Student: Which surface of the target does the binder cover?
The target, a Streptomyces DUF5959 family protein: MQNGTWEKIKGNLVHRVVQEAAVVDEVQVVELFRFADPVQSVTVEVRCGEPLLMGEDRYYAAEIVVESGFVSGRVGLQVSLEDLDEWKRCLAALQAEEGVEWPAGDRSAWLSVVPDDPVEVTVHDSPSTQIAVCVPIDVDAEWLRENRLRLAGFRKAIEGSS
The starting minibinder: MAEEVEKMALKLVDLVDKIMEAKENGDDKAIRQNLIRFLRGSRDLIEYTRRAAKALGVPEGLSERLMRSVYNFISSLFQYIIANL

Co-folded model of the target and the binder:
């Protein structure tokens, strides 16, 4: 009888942690890139599924997400395969300590990154409100490597969908 | 990831059972050995889960929630060990 009670308890414990892992396995929104410190962050979240197809072009719904104690908000944009190629070039430029603006074309929300200490991320809500928010972020030493991994991970995820 | 988390979680539960069996047998060496394996397995589960969630690119809030669940699982097993030694 006590073995039966412990069998139920351990079964419930395993079930709970596995269910939380399963929720993560089923997530459809991923971080394309992230600039964060303990106080504030700027993240681009992109939806892996159901891209908008425009001829041979593919657009993924995304948001630039600002989280700060002073300002919080989301601005939407569409991310194309060409925008992903551009972001890869932006990451190379950031490694070379050059500022970047992404995505190109001035057709939607965009951001700039100045690789100072702290890193300055400026989010532009265009053409809607035309507000710009500059968020200084004290990134850790791994921020470039982690953002390269995020980009590679997203590309892998959408290749499985195509 | 969920399948590997299940495998590792079941391994930790099996180690708890082995610790209780060793206690029943009065086998202090086996208690010590399996407790060490439990601690190492707990570290492995934490490290695997953190790495796997990062590789999937999930939003930070979901990753934090999952890590809390892993900690709570390990803590619950450890409390069971302590209560029954």
């Amino acid at each position: 009888m006590q073995n039966g009670t412990w069998e139920k308890i351990k079964g419930n414990l395993v079930h709970r942690v596995v269910q939380e892992a399963a929720v993560v396995d089923e997530v459809q929104v991923v971080e394309l890139f992230r600039f964060a410190d303990p106080v504030q962050s700027v993240t681009v979240e992109v939806r892996c599924g159901e891209p908008l197809l425009m001829g041979e072009d593919r657009y993924y719904a995304a948001e630039i997400v600002v989280e700060s104690g002073f300002v919080s908000g989301r601005v939407g944009l569409q991310v194309s395969l060409e925008d992903l190629d551009e972001w890869k070039r932006c990451l190379a430029a950031l490694q070379a300590e050059e500022g970047v603006e992404w995505p190109a074309g001035d057709r939607s929300a965009w951001l700039s990154v100045v690789p100072d200490d702290p890193v300055e991320v400026t989010v532009h809500d265009s053409p809607s409100t035309q507000i710009a928010v500059c968020v200084p972020i004290d990134v850790d030493a791994e921020w470039l490597r982690e953002n390269r991994l995020r980009l590679a991970g997203f590309r892998k995820a959408i290749e499985g969908s195509s | 990831m969920a399948e590997e988390v299940e495998k590792m979680a079941l391994k930790l539960v099996d180690l708890v059972d082995k610790i209780m069996e060793a206690k029943e047998n009065g086998d202090d060496k086996a208690i010590r050995q399996n407790l060490i394996r439990f601690l190492r397995g707990s570290r492995d589960l934490i490290e695997y889960t953190r790495r796997a969630a990062k590789a999937l690119g999930v939003p930070e809030g979901l990753s934090e929630r999952l890590m809390r669940s892993v900690y709570n699982f390990i803590s619950s097993l450890f409390q069971y060990i302590i209560a029954n030694l």

Tutor: Mainly the target's first helix, from Trp6 through a hydrophobic stretch to Asp25, plus the strand around Glu31. Every structure and binding outcome here comes from computation, not measurement.

Student: In the binder's first and third helices, Ala2 meets target Ala21, Ala22 and Asp25, and Leu77 meets target Trp6. Does Ala2Trp + Leu77Met leave affinity intact?

Tutor: No, predicted affinity drops sharply, and no reliable bound arrangement emerges. Tryptophan may overcrowd alanine's space, though either edit could be responsible.

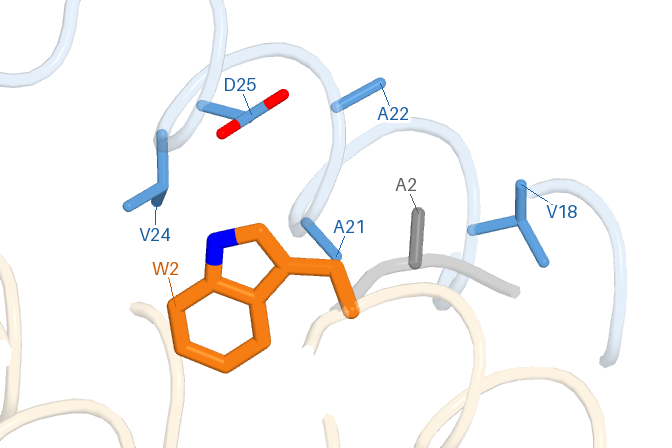
Ala2Trp near target Ala21, Ala22 and Asp25, with old side chains gray, new ones orange and target residues blue. Throughout, dashed lines are the polar contacts of just the one model drawn; the text goes by what most predictions agree on, which may be fewer bonds.

Student: Binder Glu6, Val16 and Ser76 touch target Val18, Trp6 and Leu13, respectively. Would Glu6Val + Val16Tyr + Ser76Asp lose grip?

Tutor: Yes, the modelled grip loosens greatly, leaving the placement uncertain. Bulk beside target Trp6 or charge beside Leu13 could be costly.

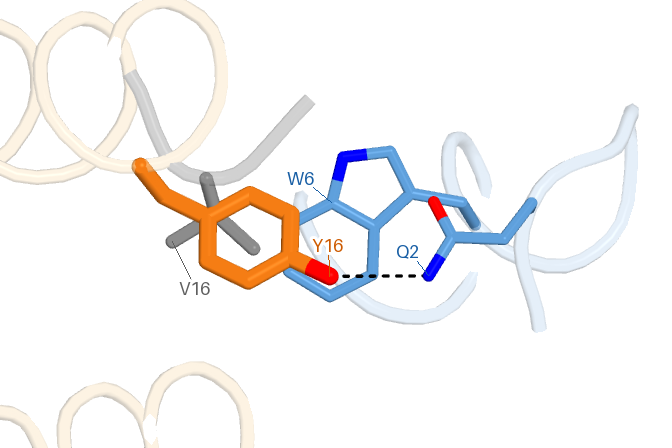
Val16Tyr near target Gln2 and Trp6.

Student: Binder Leu10 contacts target Val14, Ser69 contacts Glu20, and Val70 grazes Val17. Is Leu10Met + Ser69Thr + Val70Ala beneficial, detrimental or neutral?

Tutor: Neutral in the prediction, so the parent, our best design so far, stays. Methionine keeps target Val14 and threonine adds Val17; these modest swaps seem to preserve the fit.

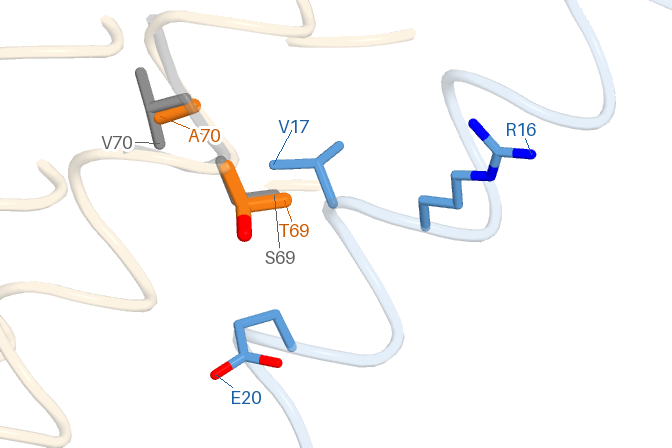
Ser69Thr + Val70Ala near target Val17 and Glu20.

Student: In the binder's second helix, Arg51 and Ala53 lack steady partners, while Leu56 brushes target Val24, Asp25 and Val30. Does Arg51Glu + Ala53Leu + Leu56Lys bind less well?

Tutor: No, it is predicted to bind far better and becomes the parent. Glu51 forms a salt bridge with target Arg145, Leu53 rests against Val24, and binder Lys54 reaches target Glu146. Lys56 makes only light contact, but its charge may suit target Asp25. The credit belongs to the set.

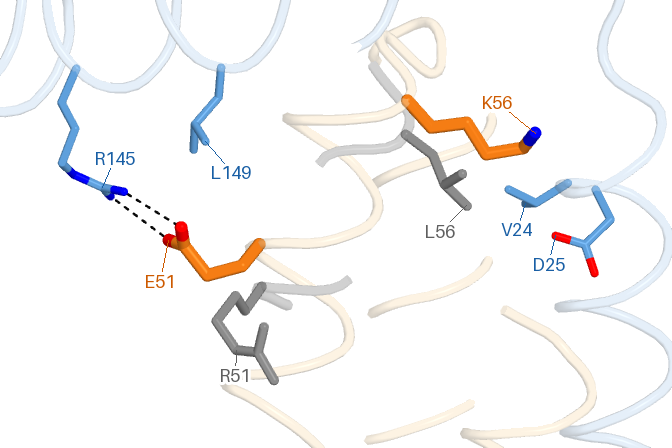
Leu56Lys + Arg51Glu near target Asp25 and Arg145.

Student: Binder Ala55 skims target Leu149, Arg150, Gly153 and Phe154; Lys56 skims Val24, Asp25 and Val30. What's the verdict on Ala55Leu + Lys56Tyr?

Tutor: Unfavourable, with much weaker predicted binding. Leu55 presses against target Gly153, and Tyr56 only grazes Val30. Crowding or the lost charge may matter.

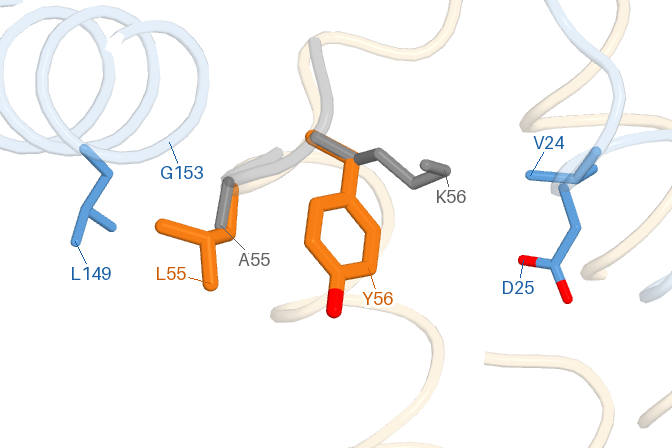
Ala55Leu + Lys56Tyr near target Asp25 and Gly153.

Student: Binder Ala9 touches target Val14; Leu66 touches Glu20, Ala21 and Val24; Leu77 touches Trp6. Does Ala9Tyr + Leu66Phe + Leu77Arg outperform the parent?

Tutor: No, it is predicted to underperform badly. Phe66 keeps its partners, Arg77 adds target Leu13, and Tyr9 shifts to Val17. The binder's first residues lose contacts, perhaps displaced by the added bulk.

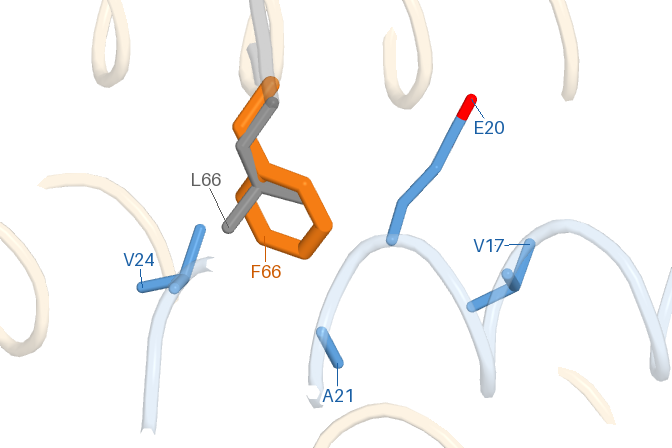
Leu66Phe near target Glu20, Ala21 and Val24.

Student: Binder Leu66 has those same partners, and Tyr80 lies against target Trp6. Does Leu66Val + Tyr80His leave affinity intact?

Tutor: Yes, computed affinity is about unchanged, and the parent stays. Histidine keeps a ring against target Trp6. Valine hardly reaches the target, suggesting that close packing at binder position 66 is dispensable.

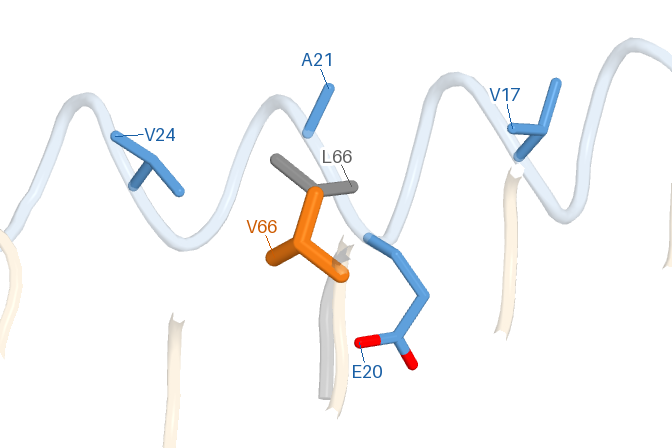
Leu66Val near target Glu20, Ala21 and Val24.

Student: Binder Glu51 pairs with target Arg145, and Lys56 lies near Asp25. Would Glu51Arg + Lys56Leu lose grip?

Tutor: Yes, the predicted grip loosens greatly. The salt bridge disappears, and Leu56 only brushes target Val30. Binder Leu53 remains, so it appears insufficient without one or both charged residues.

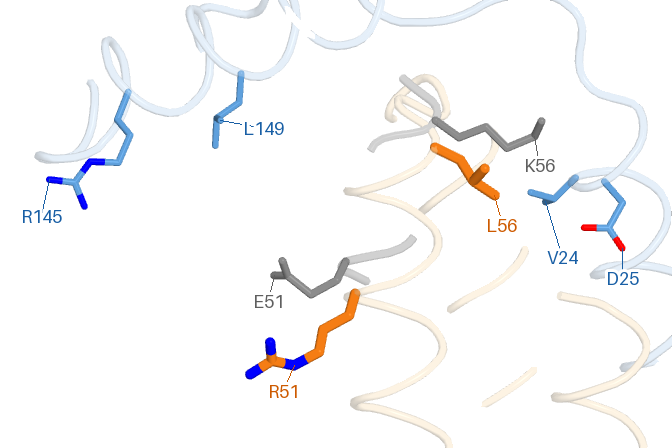
Lys56Leu + Glu51Arg near target Asp25 and Arg145.

Student: Binder Met1 touches target Val24 and hydrogen-bonds to Asp25 through its backbone; Ala55 skims the Leu149 patch. Which label fits Met1Ala + Ala55Gly?

Tutor: Detrimental, by prediction. Ala1 keeps the hydrogen bond but loses target Val24. Gly55 keeps its light contacts, though glycine may destabilize the helix.

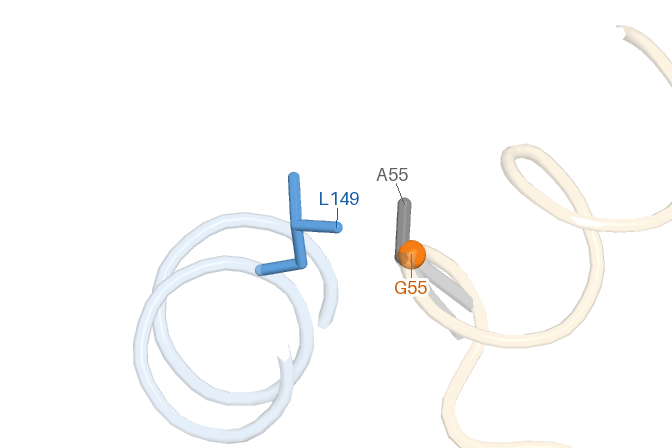
Ala55Gly near target Leu149.

Student: Binder Glu51 bridges to target Arg145, and Leu66 covers Glu20, Ala21 and Val24. Does Glu51Arg + Leu66Met bind less well?

Tutor: Yes, modelled binding is weaker. Methionine retains leucine's partners, so the likelier cause is trading a salt bridge for a charge that target Arg145 would repel.

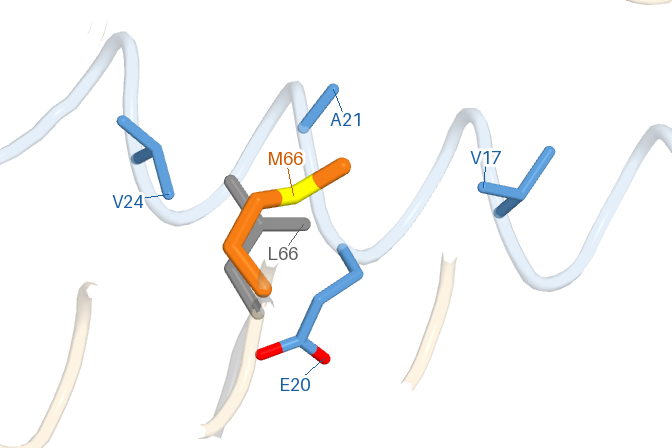
Leu66Met near target Glu20, Ala21 and Val24.

Student: Binder Glu6 touches target Val18, and Val58, in a binder loop, touches target Val24. What's the verdict on Glu6Leu + Val58Tyr?

Tutor: Strongly unfavourable for predicted binding. Leu6 keeps target Val18; Tyr58 adds Val27 and a hydrogen bond to Val24's backbone. However, binder Glu51 and Lys54 lose their partners, so the ring may push the second helix away.

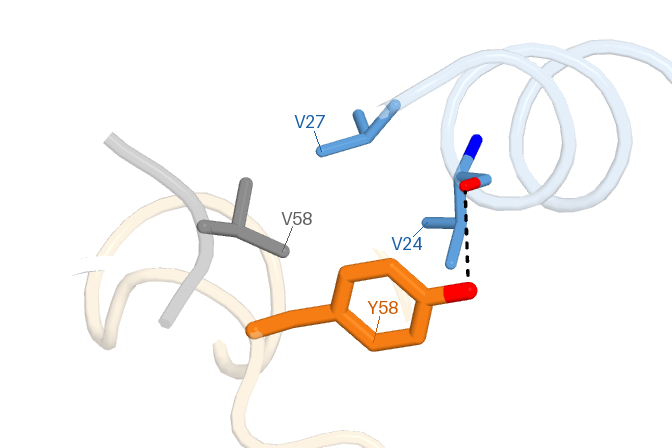
Val58Tyr near target Val24 and Val27.

Student: Binder Glu60 salt-bridges to target Arg34 and makes a backbone hydrogen bond to Glu31; Leu66 covers the Ala21 patch. Does Glu60Arg + Leu66Ala outperform the parent?

Tutor: No, it underperforms in the model. Arg60 keeps the hydrogen bond but faces target Arg34, probably with repulsion. Ala66 scarcely reaches the target, and the bridge to Arg145 also goes.

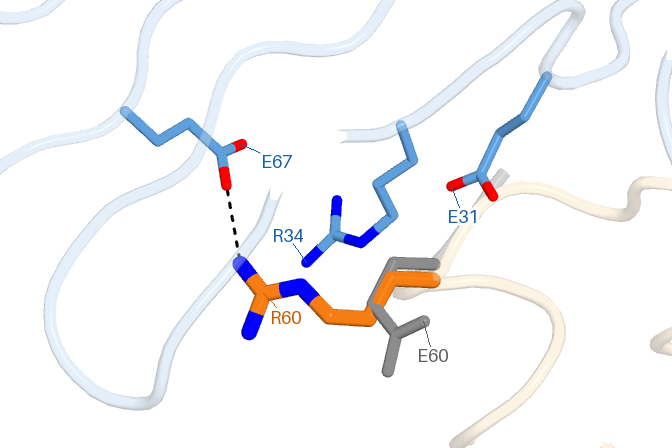
Glu60Arg near target Glu31 and Arg34.

Student: Binder Gly57 shares a backbone hydrogen bond with target Glu31, and Phe73 covers Leu13, Val14 and Val17. Does Gly57Arg + Phe73Tyr leave affinity intact?

Tutor: No, predicted affinity drops. Both keep their partners, but Arg57 now meets target Arg150, and binder Glu51 and Lys54 disengage. The arginine may disturb the loop, or tyrosine's hydroxyl may suit the hydrophobic patch poorly.

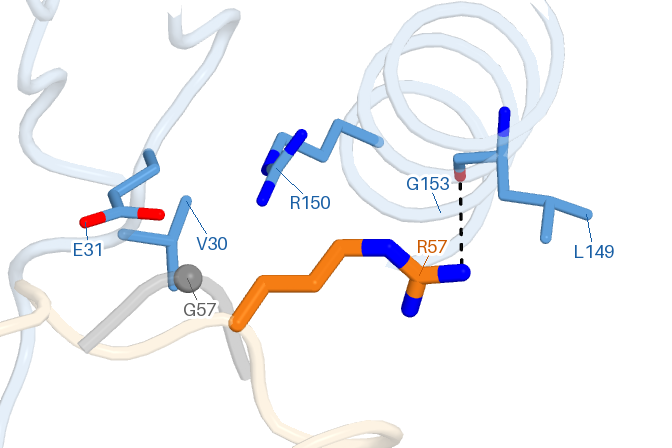
Gly57Arg near target Glu31 and Arg150.

Student: Binder Met1 contacts target Val24 and Asp25, while Leu62 grazes Val24 and Val27. Would Met1Tyr + Leu62Met lose grip?

Tutor: Yes, the computed grip loosens greatly. Tyr1 adds target Ala21 but loses the Asp25 hydrogen bond; Met62 settles against Val23 and Val27. Binder Val5 and Leu66 each lose a contact, suggesting a shifted fit.

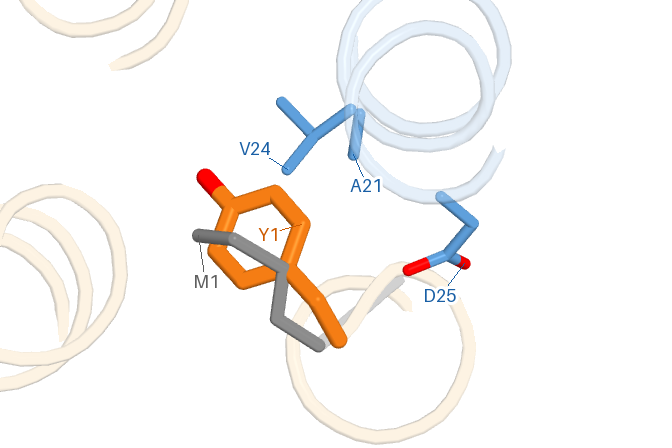
Met1Tyr near target Ala21, Val24 and Asp25.

Student: Binder Lys56 lies near target Asp25, and Asn84, in the third helix, has no steady partner. Which label fits Lys56Phe + Asn84Gln?

Tutor: Strongly detrimental, by prediction. Gln84 hydrogen-bonds to target Gln2, but Phe56 only skims Val30 and the Arg145 bridge breaks. This acidic neighbourhood seems to prefer lysine, though position 56 never changes alone.

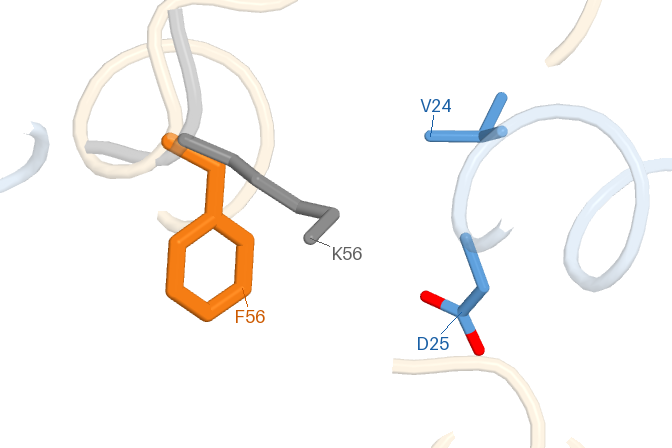
Lys56Phe near target Val24 and Asp25.

Student: Binder Ala9 touches target Val14, while Leu77 and Tyr80 touch Trp6. Does Ala9Trp + Leu77Tyr + Tyr80Ile bind less well?

Tutor: Yes, predicted binding weakens. The new residues add target Val17, Leu13 and Ile9, respectively, but binder Arg65 loses its salt bridge with target Glu20, and binder Val5 loses Val17. Extra bulk may unsettle the existing packing.

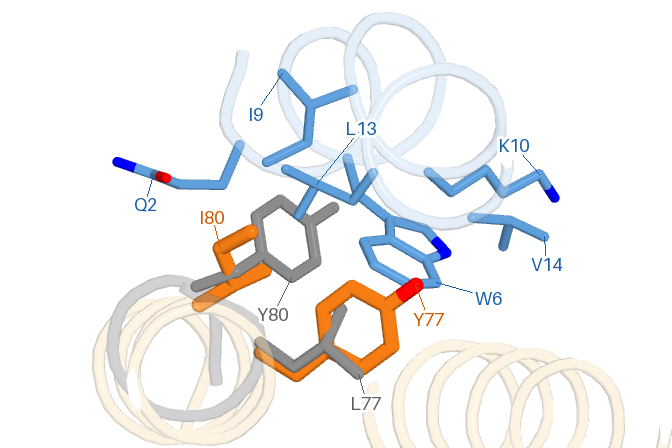
Leu77Tyr + Tyr80Ile near target Trp6, Ile9 and Leu13.

Student: Ala30, in the binder's second helix, has no steady partner, and binder Val58 touches target Val24. What's the verdict on Ala30Gly + Val58Ala?

Tutor: Favourable: predicted binding improves, making this the parent. Gly30 stays out of contact, and Ala58 just brushes target Val24 and Glu31. Binder Lys54 and Lys56 now salt-bridge to target Glu146 and Asp25. A smaller loop residue may let them settle closer, but neither edit is isolated.

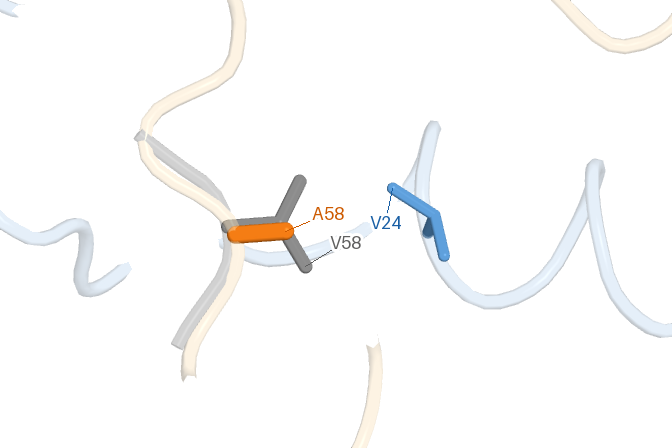
Val58Ala near target Val24.

Student: Which design is best overall?

Tutor: That one, carrying Ala30Gly + Arg51Glu + Ala53Leu + Leu56Lys + Val58Ala, with far better predicted binding than the start: MAEEVEKMALKLVDLVDKIMEAKENGDDKGIRQNLIRFLRGSRDLIEYTREALKAKGAPEGLSERLMRSVYNFISSLFQYIIANL

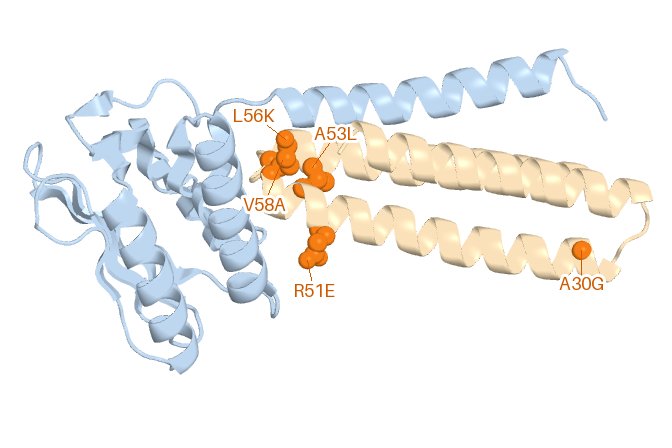
The final complex, with the target pale blue, the binder pale orange and changed side chains as orange spheres.

Student: What does this target want from a binder?

Tutor: The predictions favor close hydrophobic packing along its first helix: binder Val16, Leu77 and a ring at 80 against target Trp6; binder Phe73 over target Leu13, Val14 and Val17; and binder Met1 and Leu53 against target Val24. Binder positions 2, 9, 55 and 58 seem best as alanine, with Gly57 bonding to target Glu31.

Around that, they favor complementary charges: binder Glu51, Glu60 and Asp17 facing target Arg145, Arg34 and Lys10, and binder Lys54, Lys56 and Arg65 facing target Glu146, Asp25 and Glu20. They disfavor arginine at binder 51 or 60, hydrophobic replacements for Lys56, and large rings replacing small residues. Since the edits come in groups, each single preference remains an inference.